# Substitutions in a nanobody directed at a Hyphomicrobiales cytoplasmic protein

An aspartate set among hydrophobic and aromatic side chains distinguishes the binding site on the target, a cytoplasmic protein from Hyphomicrobiales. All structures and effects described here are computed predictions, and none is confirmed by experiment.

Target sequence: MNRQELERAQSHSVHNRAELETSRRCGCFHCESVFTASAVLHWTDRSRVQGEWTALCPSCGIDSVIGDAAGFGMSPVFLREMKDRWFGSGRA

Starting nanobody (VHH): QLQLQESGPGLVKPSETLSLTCTVSGGSISSEYYIWGWIRQPPGKGLEWIGHIDHDGNTFYNPSLENRVTISVDTSKNQFSLKLSSVTAADTAVYYCARLRRFGFLPSGDRSYYRGQGTLVTVSS

Numbering is sequential along each chain and follows no antibody scheme. The aspartate, target D63, meets the binder's CDR3 backbone, while CDR1, CDR2 and the framework lie against target C60, G61 and I62. Each mutant is built on the running best and replaces it only if predicted to bind better.

## 1. H52M

Binder H52, in CDR2, hydrogen-bonds to the backbone of target C60 and rests against I62. When modeled, H52M appears to impair binding. The mutant cannot be placed reliably on the target, so its contacts are unknown. A flexible methionine may be a poor replacement for a ring that can donate a hydrogen bond.

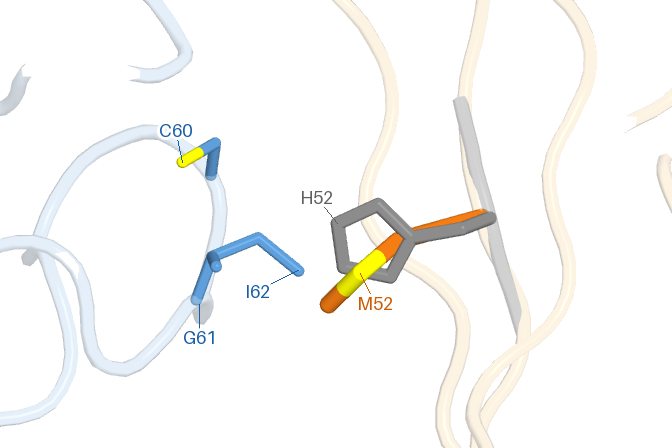
H52M overlaid on the earlier pose, with the old side chain in gray, the new one in orange, and target C60, G61 and I62 in blue. Here and below, any dashes link polar atoms that lie close in one sampled model; the text counts only contacts that most of the models share.

## 2. Y114I

Binder Y114, in CDR3, lies against target R91 and A92. Introduced into the binder, Y114I gives a predicted affinity that is roughly conserved, and it is not carried forward. The isoleucine finds no lasting partner and the pose shifts. New hydrogen bonds to target T44 and D45 may offset losses at F87 and D63.

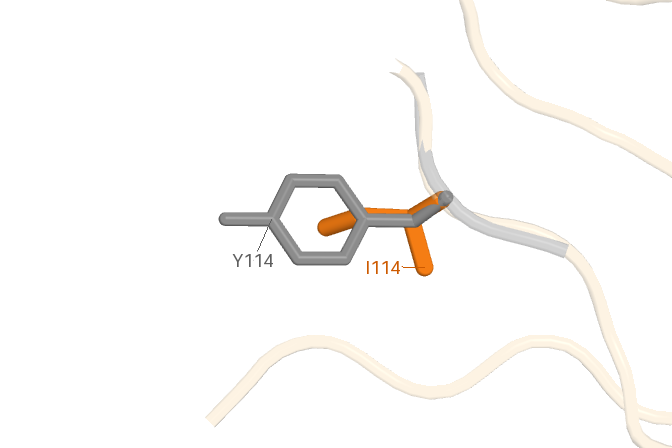
Y114I, with the old binder overlaid on the new pose and no target residue near enough to draw.

## 3. F60S

Binder F60, in CDR2, covers target C60 and G61. In the modeled complex, the F60S mutant binds less favorably than the running best. No dependable pose emerges, but serine is probably too small and polar to cover this surface.

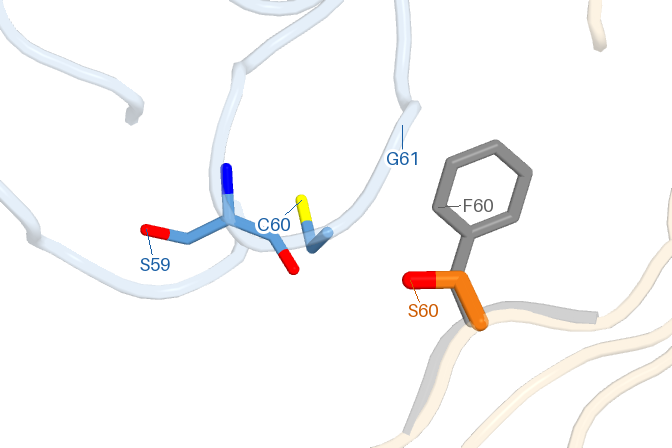
F60S overlaid on the earlier pose, beside target S59, C60 and G61.

## 4. L100V

Binder L100, in CDR3, touches target I62 and F87. With L100V, the binder is expected to bind more strongly, and this mutant becomes the running best. Valine keeps only the I62 contact. Binder R102 now meets target D63, while binder Y114 leaves target R91. The shorter, branched side chain may let the loop settle differently.

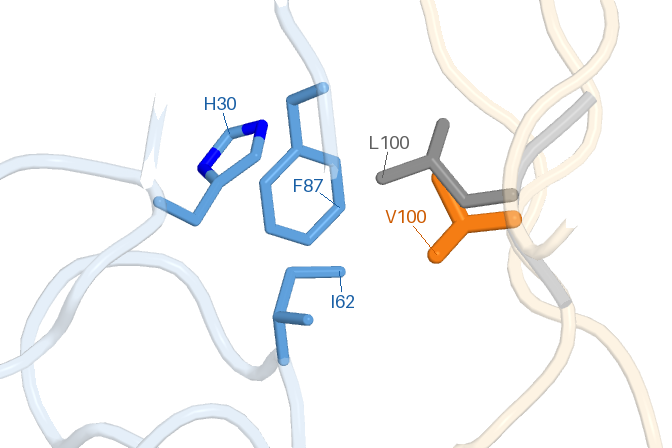
L100V with target H30, I62 and F87.

## 5. F103Y

Binder F103, in CDR3, sits among target Q10, F29, D63, S64, W86 and F87, with its backbone hydrogen-bonded to D63. Predicted binding strength for F103Y is far lower than for the running best. The mutant's placement is uncertain. Tyrosine adds only a hydroxyl, which suggests that this pocket lacks either room or a partner for it.

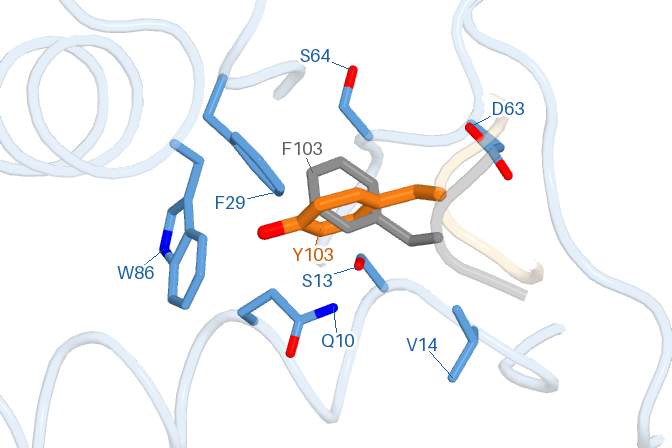
F103Y with target residues including Q10, F29, D63 and W86.

## 6. F103T

F103T replaces the same ring, bordered by target F29, W86 and F87, with a small polar side chain. As modeled, it appears to impair binding. Threonine keeps the backbone bond to target D63 and adds another through its side chain. The ring's packing disappears, and the extra bond apparently does not compensate.

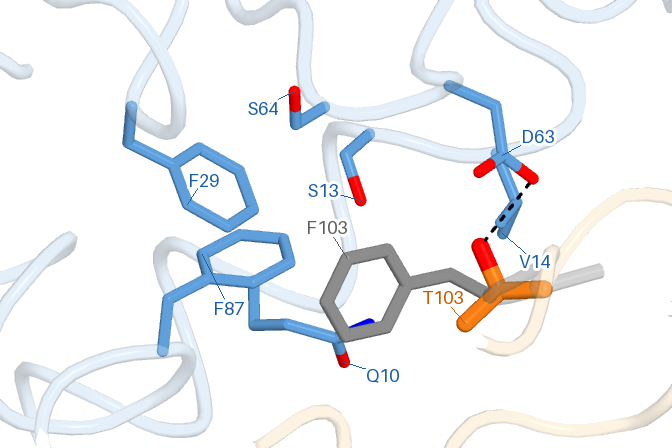
F103T with target residues including Q10, F29, D63 and F87.

## 7. F105L

Binder F105, in CDR3, only grazes target D45. F105L gives a computed affinity that is compromised. Leucine makes no persistent contact with the target, and so small a change in contacts does not explain the result.

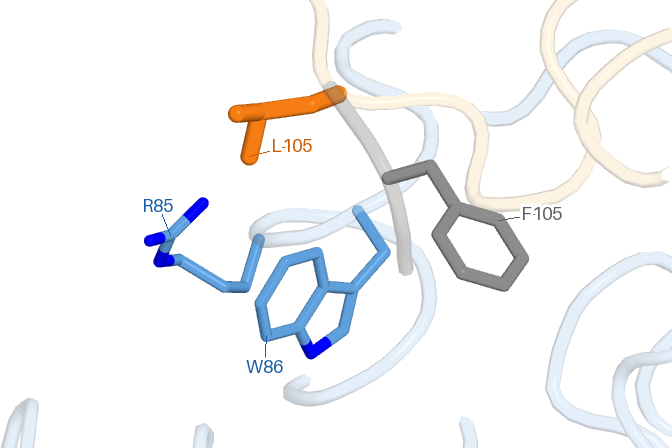
F105L near target R85 and W86, with the old binder overlaid on the new pose.

## 8. F60S

F60S recurs, now in the binder carrying V100, where F60 still lies over target C60 and G61. This mutant is predicted to bind far less favorably than the running best. Its pose is again unresolved. A loss in both backgrounds suggests that the ring helps to seat CDR2.

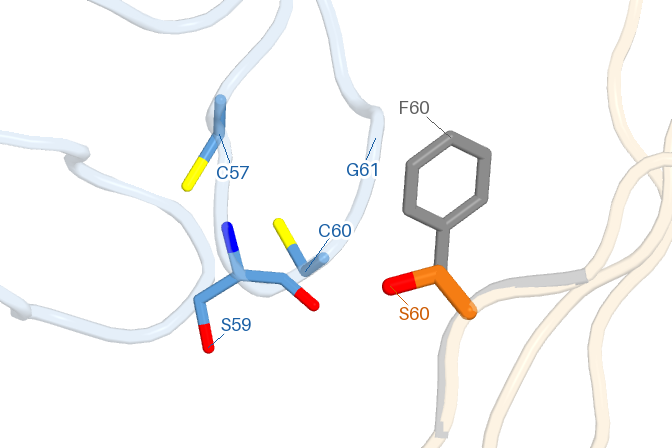
F60S overlaid on the earlier pose, beside target C57, S59, C60 and G61.

## 9. G104D

Binder G104, in CDR3, hydrogen-bonds through its backbone to target D63. With G104D, the binder is expected to bind less strongly. The aspartate touches and hydrogen-bonds to target H15, but the D63 bond is lost, and binder Y114 leaves target A92. A larger, negative side chain may fit poorly near target D45 and D63.

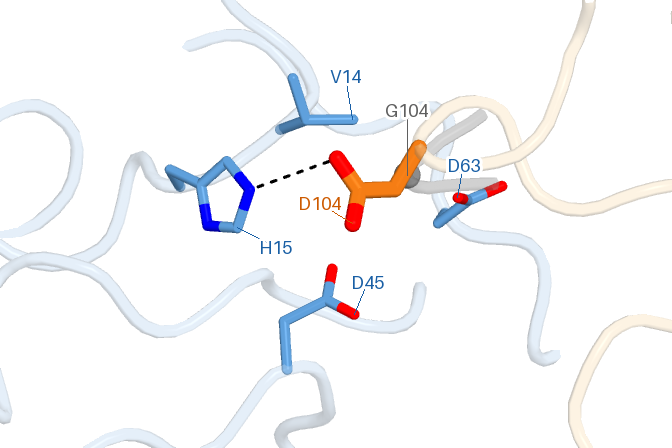
G104D with target V14, H15, D45 and D63.

## 10. G104A

G104A adds a methyl group to the same glycine, whose backbone holds target D63. Predicted binding strength is higher than for the running best, so A104 is carried forward with V100. Alanine preserves the backbone bond and also reaches target T54. It probably fills a small gap without displacing the loop.

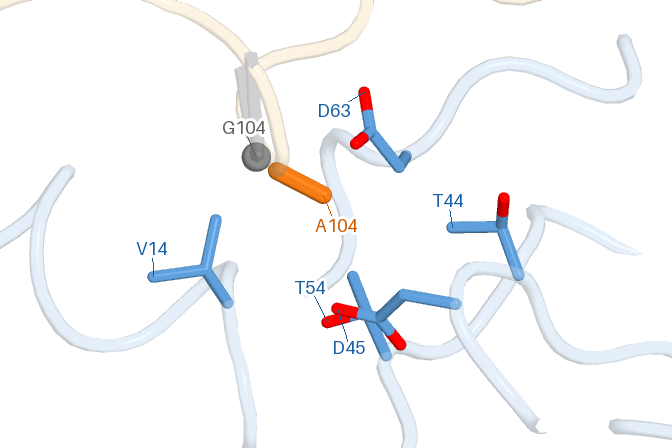
G104A with target V14, T44, D45, T54 and D63.

## 11. F103M

F103M puts a flexible hydrophobic chain in place of the ring lodged among target F29, W86 and F87. The modeled substitution appears to impair binding severely. Methionine retains target Q10, F29, D63 and F87 but loses S64 and W86, and binder A104 no longer bonds to target D63. A new salt bridge from binder R102 to target D45 does not rescue it. Hydrophobicity alone seems insufficient here.

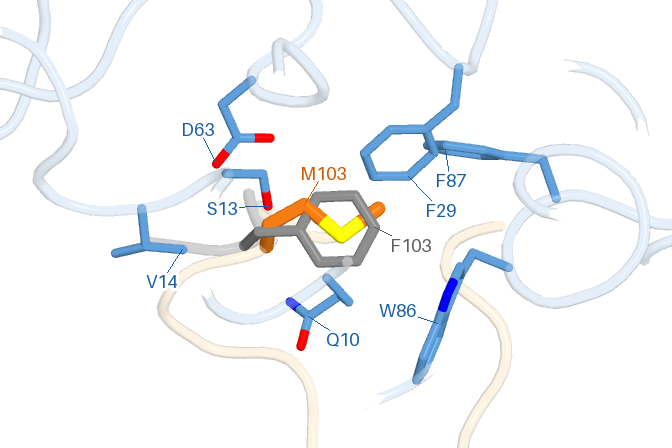
F103M with target residues including F29, D63, W86 and F87.

## 12. F103L

F103L exchanges that ring, which also contacts target Q10, for a branched aliphatic group. The predicted affinity is heavily compromised. Leucine keeps target F29, D63 and S64 but loses Q10, W86 and F87. Binder L106 and S112 pick up target W86 and F87, respectively, yet apparently cannot stand in for a flat ring spanning the pocket.

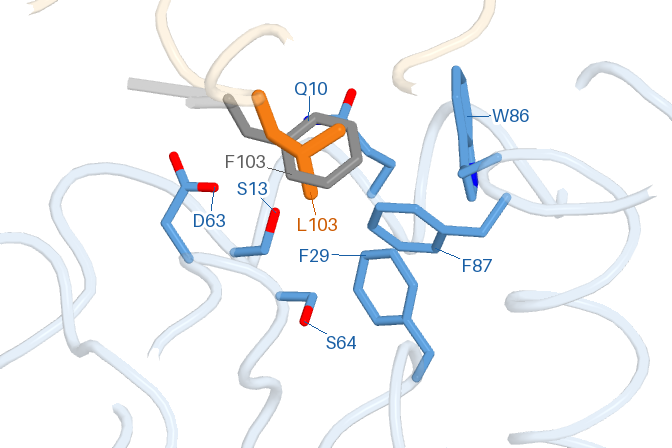
F103L with target residues including Q10, F29, W86 and F87.

## 13. H52W

H52W enlarges the CDR2 histidine that bonds to the target C60 backbone and touches I62. In the computed complex, this mutant binds more favorably than the running best and replaces it. Tryptophan gives up the C60 bond, keeps I62, and both rests against and hydrogen-bonds to target H30. Binder V100 also gains target F87. Considered alongside H52M, this suggests a preference for a broad ring bearing an NH group.

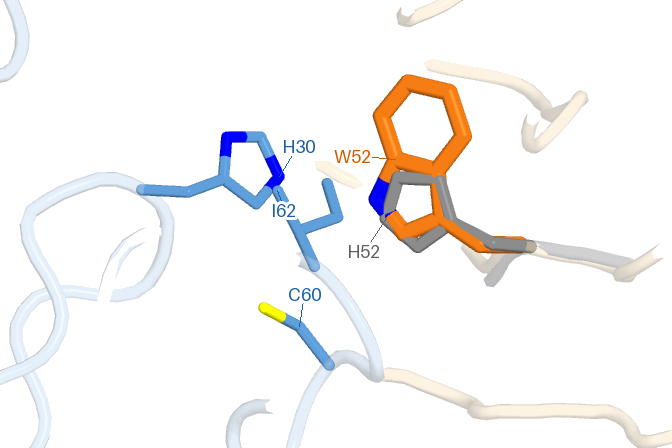
H52W with target H30, C60 and I62.

## 14. A104H

Binder A104 touches target T54 and bonds through its backbone to D63. With A104H, the binder is expected to bind far less strongly. Histidine reaches target V14 and hydrogen-bonds to D45 and D63, but the pose shifts. Binder F60, V100 and R102 lose their respective contacts with target S59, F87 and G61. As with aspartate, the side chain is probably too large for this position.

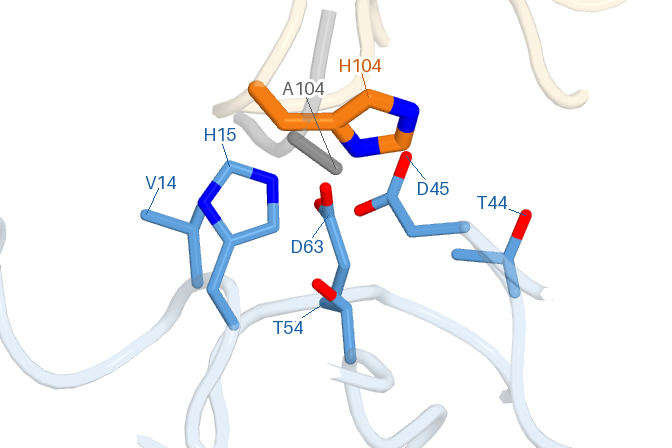
A104H with target residues including V14, D45, T54 and D63.

## 15. F103Q

F103Q places an amide where the ring meets target Q10, F29, D63, W86 and F87. Computed binding strength is far lower than for the running best. Glutamine hydrogen-bonds to target Q10 and keeps F29 and D63, but leaves W86 and F87. The polar contact seems a poor exchange for aromatic packing.

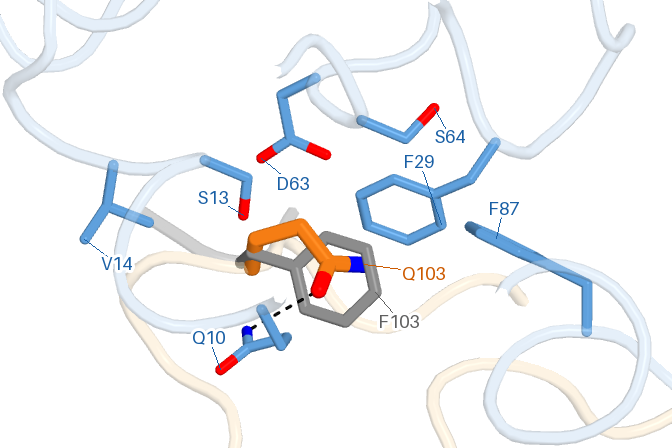
F103Q with target residues including Q10, F29, D63 and F87.

## 16. F103A

F103A removes the ring from between target F29, W86 and F87, leaving a methyl group. When modeled, it appears to weaken binding greatly. The pose moves, and alanine lies against target D63 and S64, with backbone bonds to Q10 and D63. Binder V100 loses target F87 and binder A104 loses target T54, suggesting that the ring also positions its neighbors.

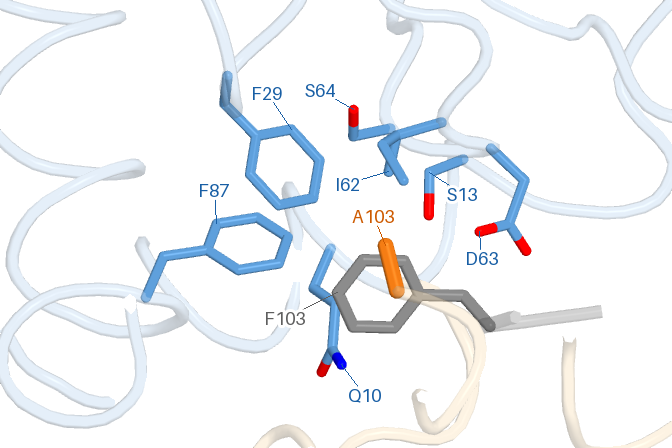
F103A with target residues including Q10, F29, D63 and S64.

## 17. F60I

Binder F60 now spans target S59, C60 and G61. F60I gives a predicted affinity that is sharply reduced. Isoleucine merely brushes target H42 and G61, and binder R102 loses its hold on target L56 and G61. Together with F60S, this implies that the surface suits a flat aromatic face.

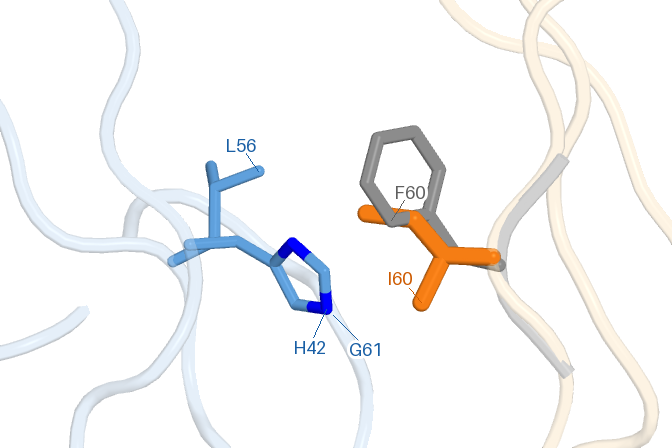
F60I near target H42, L56 and G61, with the old binder overlaid on the new pose.

## Final design and target preferences

The best design overall is H52W+L100V+G104A. It is predicted to bind far better than the starting nanobody, and its interface is modeled with confidence.

Final sequence: QLQLQESGPGLVKPSETLSLTCTVSGGSISSEYYIWGWIRQPPGKGLEWIGWIDHDGNTFYNPSLENRVTISVDTSKNQFSLKLSSVTAADTAVYYCARVRRFAFLPSGDRSYYRGQGTLVTVSS

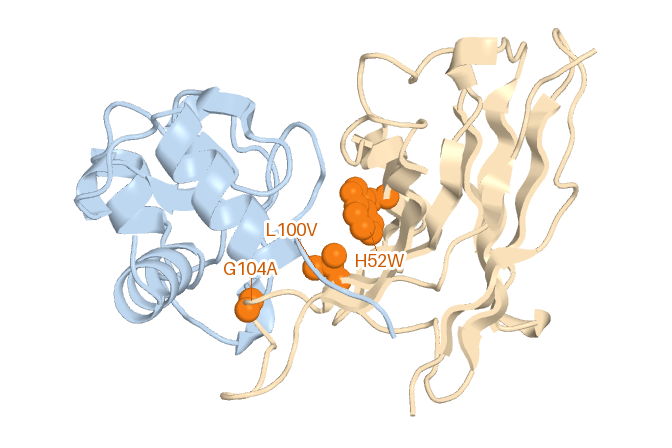
The final complex, with the target in pale blue, the binder in pale orange and the H52W+L100V+G104A side chains as orange spheres.

The predictions favor an interface carried by two binder phenylalanines: F103 in the pocket formed by target Q10, F29, D63, W86 and F87, and F60 across target S59, C60 and G61. They favor tryptophan at binder position 52, against target H30 and I62, and a compact valine at binder position 100. Alanine suits binder position 104, where it touches target T54 while the loop backbone holds target D63. Binder F105 is preferred over leucine for unclear reasons, whereas position 114 tolerates isoleucine.

The predictions argue against smaller, aliphatic or polar replacements for binder F60 and F103, including even tyrosine at 103. They also disfavor methionine at 52 and bulky or acidic side chains at 104. New hydrogen bonds appear to be a poor trade when they cost aromatic packing or disturb the backbone's hold on target D63.